The starting design is a 66-residue minibinder, modelled with one strand paired against a strand of its target, a HIT domain-containing protein from Amnibacterium. Every structure and binding verdict here is computed, with no experiment behind it.

Target: MAERVGTEPSVFTRILRGEIPSEIVLQTDDVFVIRDIAPQAPVHLLVVPKTDAYRDVTELAAADPKLLASMVEVARTAAEQAGAADFRLVFNTGAGAGQTVFHVHAHVLAAGRRHADGAAPTGLDERTMTGGMPDGEEA

Starting design: GSSKYPIKLTVKFSKDGRIIDVSLKASPETRKKLKGYTVTFTLEKKGKKITITYDFDRRLHLIKTQ

Here is the predicted structure of the unmutated complex.
Amino acid sequence: MAERVGTEPSVFTRILRGEIPSEIVLQTDDVFVIRDIAPQAPVHLLVVPKTDAYRDVTELAAADPKLLASMVEVARTAAEQAGAADFRLVFNTGAGAGQTVFHVHAHVLAAGRRHADGAAPTGLDERTMTGGMPDGEEA
Amino acid sequence: GSSKYPIKLTVKFSKDGRIIDVSLKASPETRKKLKGYTVTFTLEKKGKKITITYDFDRRLHLIKTQ
């Protein structure tokens, strides 16, 4: 194997190191959940394994299917905590599908909690996107 | 306080006061006794109230900052 100087840590690894600000809302031994900084839905969370060993869900599924199952269970818990029984769980695989960070992660996209007046929560529709724009204020 | 089933929560903060890691240490005996329970810790850091709830069944921390 050719010698390499080093590989830059992902934004997610830098968040775990405290180098980049983020709001961690849920953590297990192996997985953490943060809010997306440019949310594309009323609930938009990122579910991320602490290991940086896998670039996308296909690598993860092949190498460590138990960790993948754990991420799915964490996603359900995170959605439930945000008040959403129903959610979309999205892995982008490859740049052509919108993946920009090659440290595997899943998007949790959901409508918010039912409003205090009994109105139905704001739902996902065809305009909701995953793997989207840069920072929300500038997008 | 002192108890038969001690629990220790360790929290790691960034320099600007955000949580970057949480861990709960408990013996296997304590975890067996507390199966089905949650525990909640409240702390303040840099003027923000932080609530951490640990679920012993799911082995997960919920973190709220207000």

Target residues are marked as such; all others are the binder's. On the pairing strand, His61 and Ile63 make backbone hydrogen bonds with target Gln27 and Val25, while Leu60 and Leu62 reach a neighbouring target helix. Arg18 and Ile20 rest on a target loop. Each round is compared with the incumbent, the best design so far, and its substitutions are kept only if it takes that place.

Round 1. Ile63, besides its backbone bond, packs against target Val25. With Ile63 to Met, which way would binding move?

Result: Sharply downward in the prediction, with no reliable pose. Isoleucine's branched side chain favors strands, and flexible methionine may support the pairing less well.

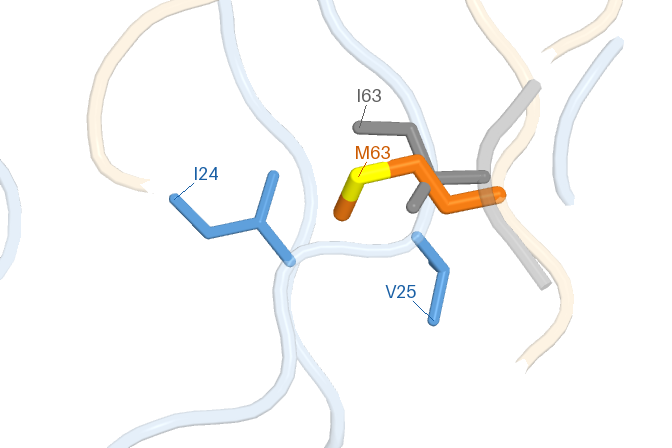
Ile63 to Met, overlaid on the earlier pose near target Ile24 and Val25, with the old side chain gray, the new orange and target residues blue. The close-ups each come from a single predicted structure, whose polar contacts are dashed; the description keeps to bonds found in a majority of the models.

Round 2. Lys64, further along the strand, only grazes target Gln81. Weaker or stronger with Lys64 to Pro?

Result: Predicted to be far weaker, with no dependable placement. Proline lacks a backbone NH and restricts the chain's shape, so it probably distorts the pairing strand.

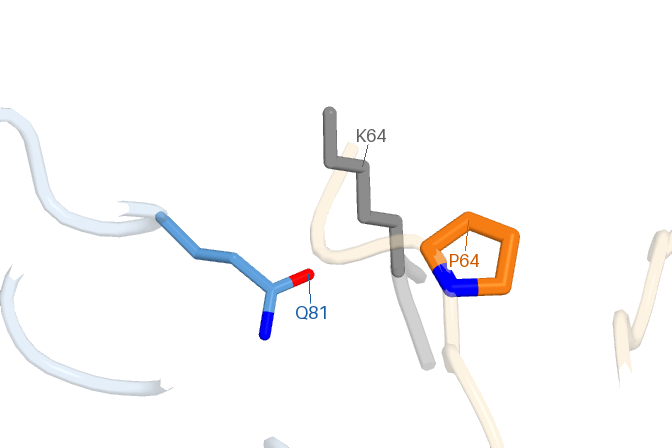
Lys64 to Pro beside target Gln81.

Round 3. Ser3, in a loop, has no lasting target contact, and His61 pairs with target Gln27. Would Ser3 to Lys plus His61 to Phe make a stronger or weaker binder?

Result: Stronger, as modelled, and both are carried forward. Phe61 keeps the backbone bond and adds packing against target Gln27. Arg58 gains a salt bridge to target Glu73, and Leu60 meets target Thr28. Lys3 makes no steady contact, so the ring is the likelier cause, though neither substitution is tested alone.

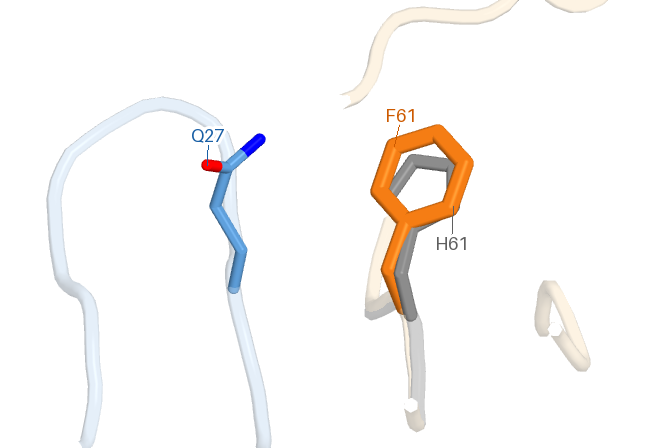
His61 to Phe beside target Gln27.

Round 4. Arg18 rests on target Pro21 and hydrogen-bonds to the backbone of target Ser22, while Phe61 lies against target Gln27. What do Arg18 to Leu and Phe61 to Met do to binding?

Result: They are predicted to impair it. Leu18 merely packs on target Ser22. Met61 keeps the backbone bond but not the packing, and Asp21 loses its hydrogen bond to target Gln27. Either substitution could be responsible.

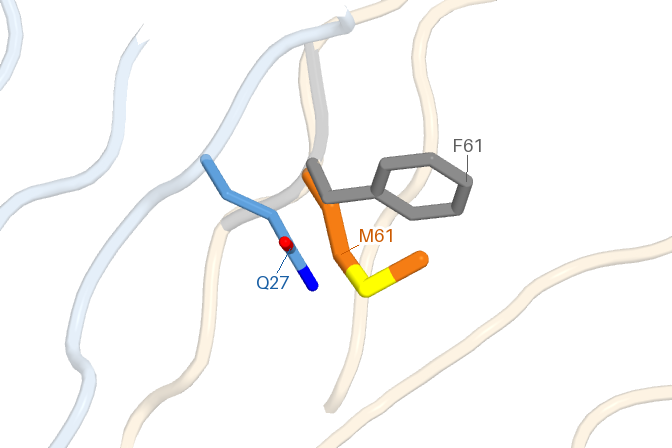
Phe61 to Met beside target Gln27.

Round 5. Leu60 nestles against target Leu26 and Thr28. Is the Leu60 to Pro version a better binder than the incumbent?

Result: No, it is computed to be much poorer and finds no convincing pose. Proline likely bends the strand just before the backbone pairing, besides removing leucine's reach.

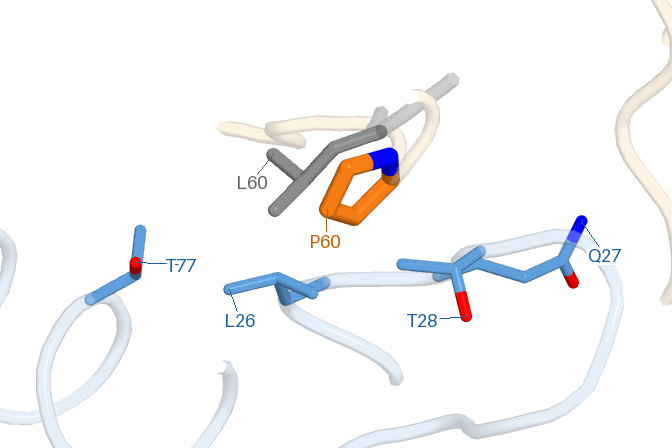
Leu60 to Pro, overlaid on the earlier pose near target Leu26, Thr28 and Thr77.

Round 6. Loop residue Arg58 forms a salt bridge with target Glu73 and both packs and hydrogen-bonds with target Thr77. Leu60 touches target Leu26 and Thr28, and Leu62 touches target Leu26 and Gln81. Say we make Arg58 to Lys, Leu60 to Gln and Leu62 to Ile: gain, loss or no real change?

Result: No real change is predicted. Lys58 gives up those contacts but stays near the like charge of target Arg76, and Ile62 loses target Leu26. Gln60, however, adds packing and a hydrogen bond with target Thr77, and Asp21 forms a salt bridge with target Lys50. Gains may offset losses.

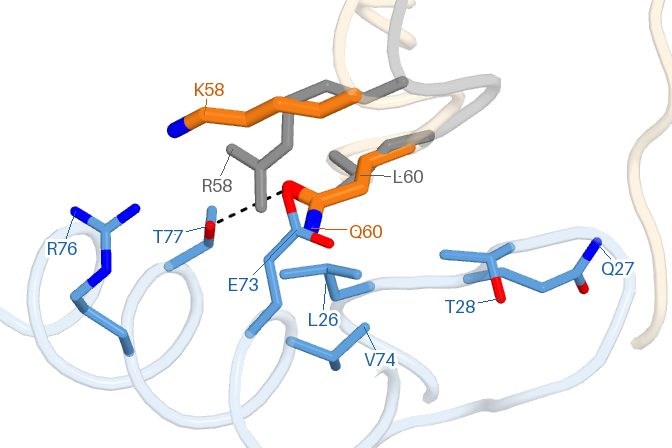
Leu60 to Gln and Arg58 to Lys near target Leu26, Glu73, Arg76 and Thr77.

Round 7. Ser14, in a loop, makes no steady contact, while Ile63 pairs with target Val25. Where would Ser14 to Ile with Ile63 to Val send binding?

Result: Far downward, by prediction, with the pose left uncertain. Valine suits strands too, so isoleucine's exact size may matter, but Ile14 could equally be the cause.

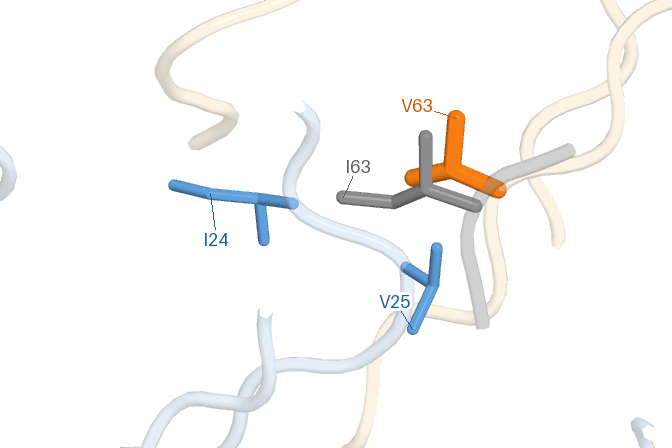
Ile63 to Val beside target Ile24 and Val25.

Round 8. Loop residue Ile19 brushes target Ile24, and Leu60 sits on target Leu26 and Thr28. Weaker or stronger with Ile19 to Tyr and Leu60 to Asp?

Result: Much weaker in the model, which cannot place the binder reliably. Burying a charge against target Leu26 would be costly, although the bulkier Tyr19 may contribute.

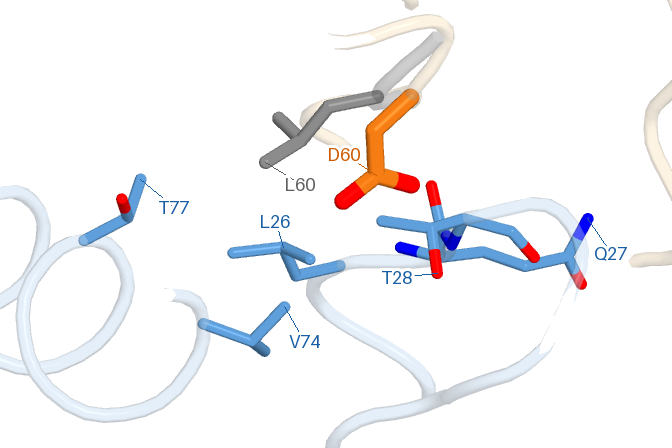
Leu60 to Asp, overlaid on the earlier pose near target Leu26, Thr28 and Val74.

Round 9. Arg58 engages target Glu73 and Thr77, and Leu62 lies on target Leu26 and Gln81. Would you call the design with Arg58 to Tyr and Leu62 to Met stronger or weaker?

Result: Far weaker, as computed. Met62 keeps leucine's partners, whereas Tyr58 has no steady contact. That points toward position 58 without isolating it.

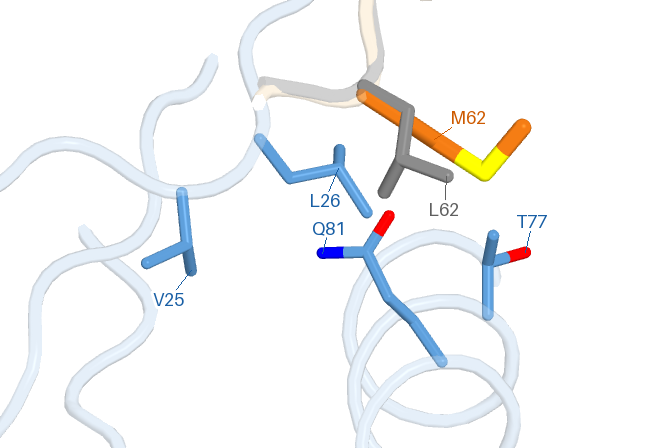
Leu62 to Met near target Leu26, Thr77 and Gln81.

Round 10. Arg58 reaches Glu73 and Thr77 on the target helix, and Ile63 covers target Val25. How do Arg58 to Leu and Ile63 to Asn affect binding?

Result: They impair it severely in the prediction, leaving no trustworthy pose. Leucine cannot form a salt bridge, and polar asparagine is a poor partner for valine, so both are plausible causes.

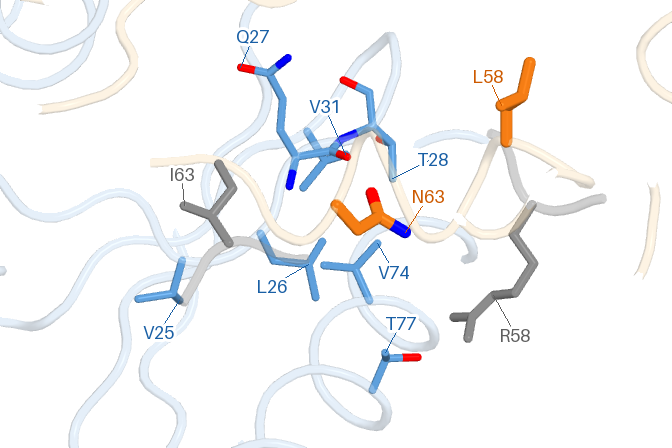
Arg58 to Leu and Ile63 to Asn, overlaid on the earlier pose near target Val25, Val74 and Thr77.

Round 11. Arg59, on the pairing strand, packs against target Asp29 and forms a salt bridge with it. Does Arg59 to Leu give a better binder?

Result: No, the two are predicted to be on par. Leu59 just skims target Thr28, and Leu60 loses its packing on target Leu26 and Thr28. The salt bridge appears dispensable, though the contacts do not explain why these losses cost so little.

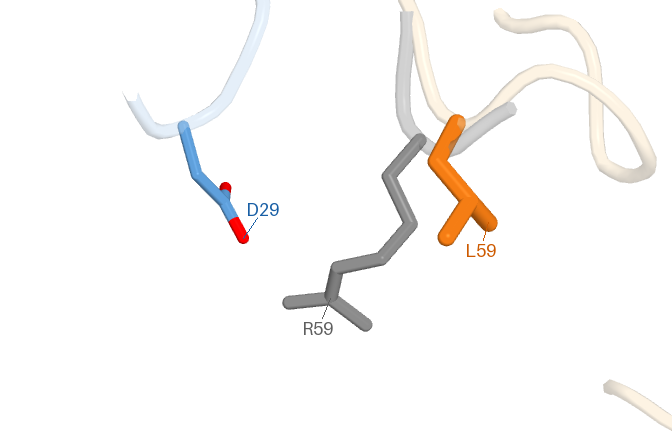
Arg59 to Leu beside target Asp29.

Round 12. Arg59 meets target Asp29, and Phe61 pairs and packs with target Gln27. Gain, loss or no real change from Arg59 to Tyr with Phe61 to Asp?

Result: A large predicted loss, with no settled pose. Since arginine proved replaceable, suspicion falls on Asp61, a poor strand former, though Tyr59 is not cleared.

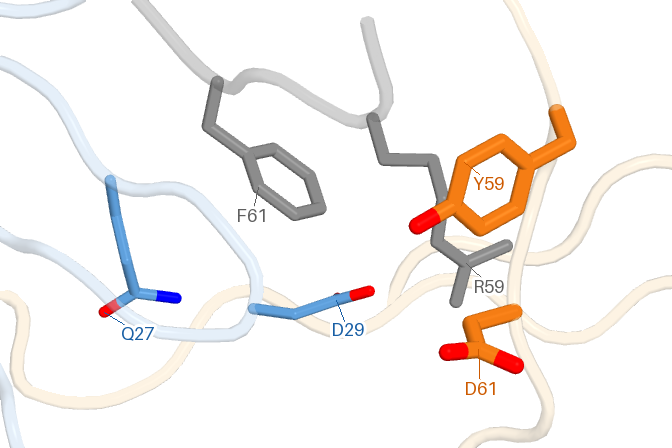
Arg59 to Tyr and Phe61 to Asp, overlaid on the earlier pose near target Gln27 and Asp29.

Round 13. Leu60 and Leu62 share target Leu26 and touch target Thr28 and Gln81, respectively. Which way does binding move with Leu60 to Ile and Leu62 to Asn?

Result: Downward, the model suggests. Both keep their partners and Ile60 adds target Thr77, but Arg58 stops packing there. Polar Asn62 may be a poorer cover for target Leu26.

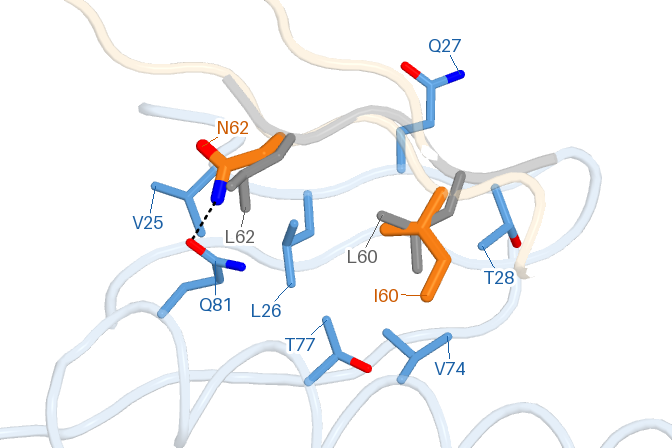
Leu60 to Ile and Leu62 to Asn near target Leu26, Thr77 and Gln81.

Round 14. Asp21, on the binder's second strand, hydrogen-bonds to target Gln27. Arg58 holds target Glu73 and Thr77, and Leu60 meets target Leu26 and Thr28. Weaker or stronger with Asp21 to Ser, Arg58 to Lys and Leu60 to Ile?

Result: Weaker, by prediction. Ser21 hardly reaches target Gln27, and Lys58 retains only its unfavorable closeness to target Arg76. Ile60 keeps leucine's partners but, unlike Gln60 earlier, adds nothing that might compensate.

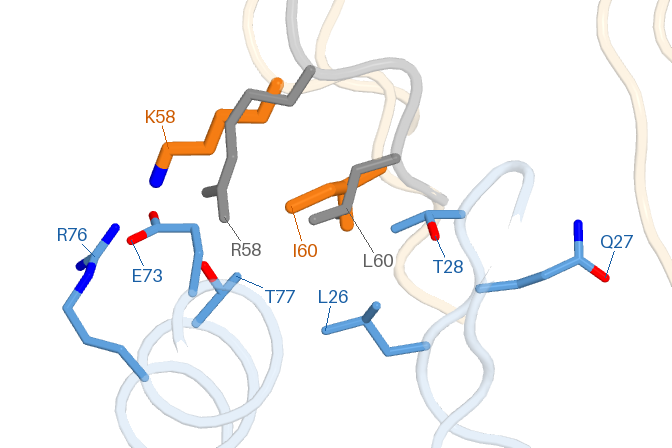
Leu60 to Ile and Arg58 to Lys near target Leu26, Glu73, Arg76 and Thr77.

Round 15. Ser14 has no regular partner, Arg58 engages target Glu73 and Thr77, and Phe61 lies on target Gln27. Would Ser14 to Ala, Arg58 to Lys and Phe61 to Gln leave a stronger or weaker binder?

Result: Much weaker as modelled, with no credible pose. Lys58 was tolerated in round 6, so losing the ring or Ser14 may matter more.

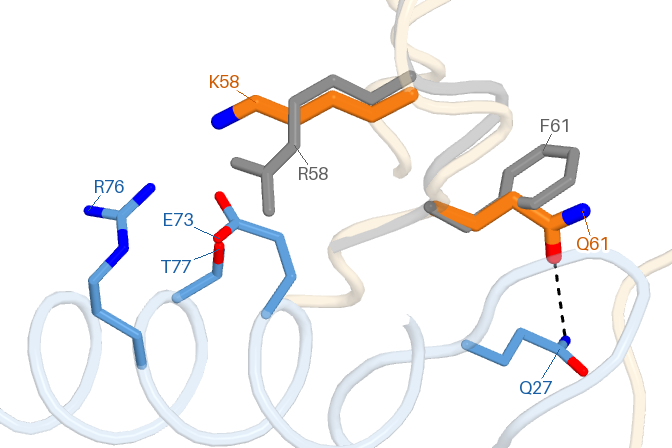
Phe61 to Gln and Arg58 to Lys near target Gln27, Glu73 and Thr77.

Round 16. Asp21 hydrogen-bonds to target Gln27. What does Asp21 to Ser alone do to binding?

Result: Essentially nothing, in the prediction. Ser21 only brushes target Gln27, so the bond seems expendable, and the decline in round 14 more likely involves Lys58 or Ile60.

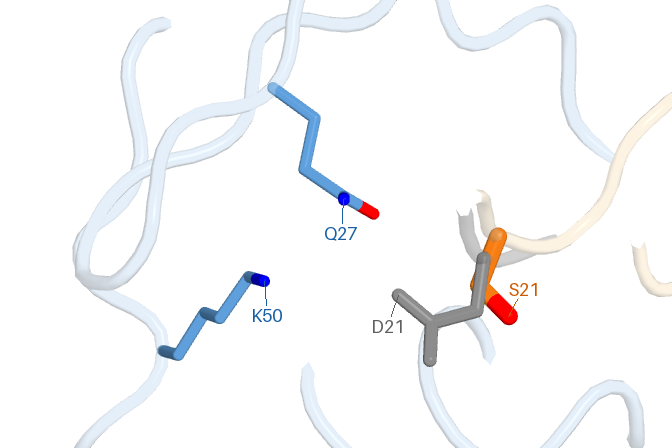
Asp21 to Ser near target Gln27 and Lys50.

Round 17. Arg18 contacts target Pro21 and Ser22, Asp21 bonds to target Gln27, and Leu60 packs on target Leu26 and Thr28. Do Arg18 to Met, Asp21 to Asn and Leu60 to Met make a better binder?

Result: Yes, it is predicted to be better, and all three enter the incumbent. Met60 keeps leucine's partners and extends to target Glu73, Val74 and Thr77, while Arg58 stops packing on target Thr77. Met18 rests on target Glu23, and Asn21 grazes target Gln27 and Lys50. Methionine may better fill the space between the target's strand and helix, but the credit cannot be divided.

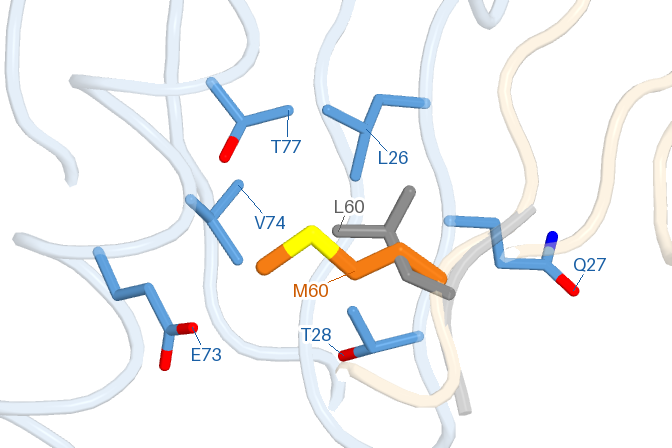
Leu60 to Met among target Leu26, Thr28, Glu73, Val74 and Thr77.

Round 18. Ile20, on the second strand, packs on target Gly18. Arg59 now only skims target Gln27, Thr28 and Asp29, and Leu62 touches target Leu26 and Gln81. Gain, loss or no real change from Ile20 to Lys, Arg59 to Met and Leu62 to Tyr?

Result: A large computed loss. Lys20 adds packing on target Arg17, Met59 remains peripheral, and Tyr62 trades target Gln81 for Thr77. Like charges at Lys20 and target Arg17, or crowding by Tyr62, may be to blame.

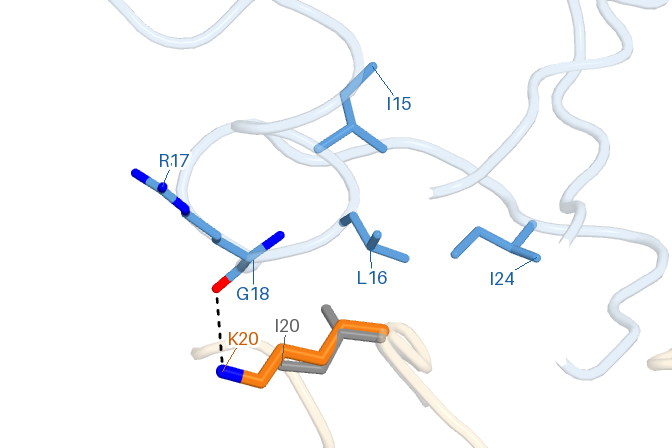
Ile20 to Lys near target Arg17, Gly18 and Ile24.

Round 19. Ile20 rests on target Gly18. With Ile20 to Tyr alone, which way would binding move?

Result: Upward, in the prediction, and Tyr20 is kept. It covers target Arg17 as well as Gly18, probably because a broad, uncharged ring suits both arginine and glycine's exposed backbone. Asp16 now packs on target Pro21 and Arg58 regains its packing on target Thr77, although Met60 loses target Glu73 and Val74, and Phe61 stops packing on target Gln27.

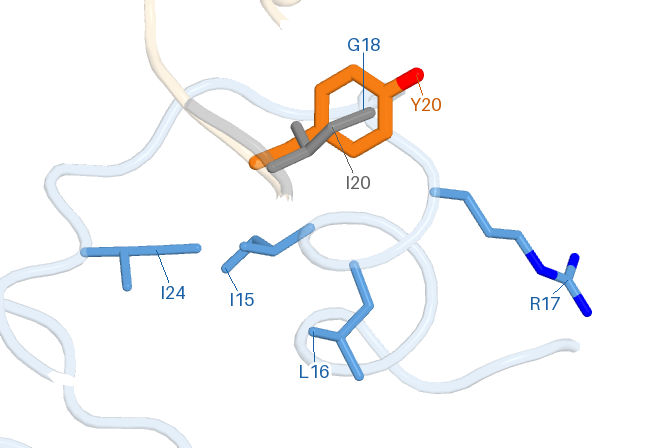
Ile20 to Tyr near target Arg17, Gly18 and Ile24.

This design is the overall best, with a confidently modelled interface and far better predicted binding than the start. It carries Lys3, Met18, Tyr20, Asn21, Met60 and Phe61.

Final design: GSKKYPIKLTVKFSKDGMIYNVSLKASPETRKKLKGYTVTFTLEKKGKKITITYDFDRRMFLIKTQ

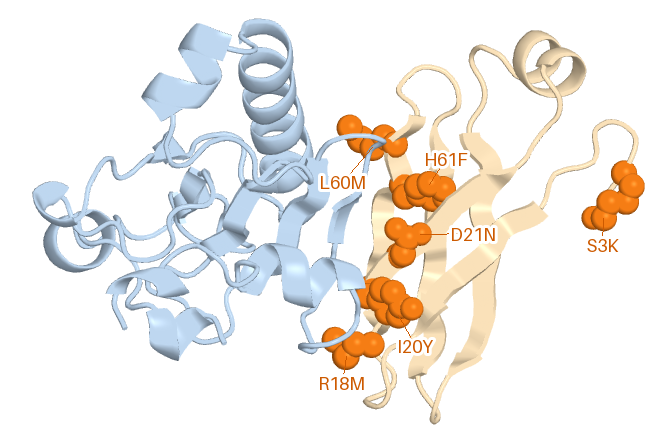
The whole final complex, with the target pale blue, the binder pale orange and side chains that differ from the start as orange spheres.

For this target, the predictions favor an intact binder strand whose positions 61 and 63 pair with the backbone of target Gln27 and Val25, with phenylalanine at 61 and isoleucine at 63. Alongside, they favor a long, uncharged side chain such as methionine at 60 and leucine at 62, covering target Leu26 and reaching the helix. Arginine at 58 suits target Glu73 and Thr77, and tyrosine at 20, the one improvement isolated to a single substitution, suits target Arg17 and Gly18. The polar contacts at 21 and 59 appear optional.

The predictions argue against proline at 60 or 64 and against replacing Ile63. On less direct evidence from combined substitutions, they also disfavor aspartate at 60 or 61, lysine at 20, and tyrosine or leucine at 58.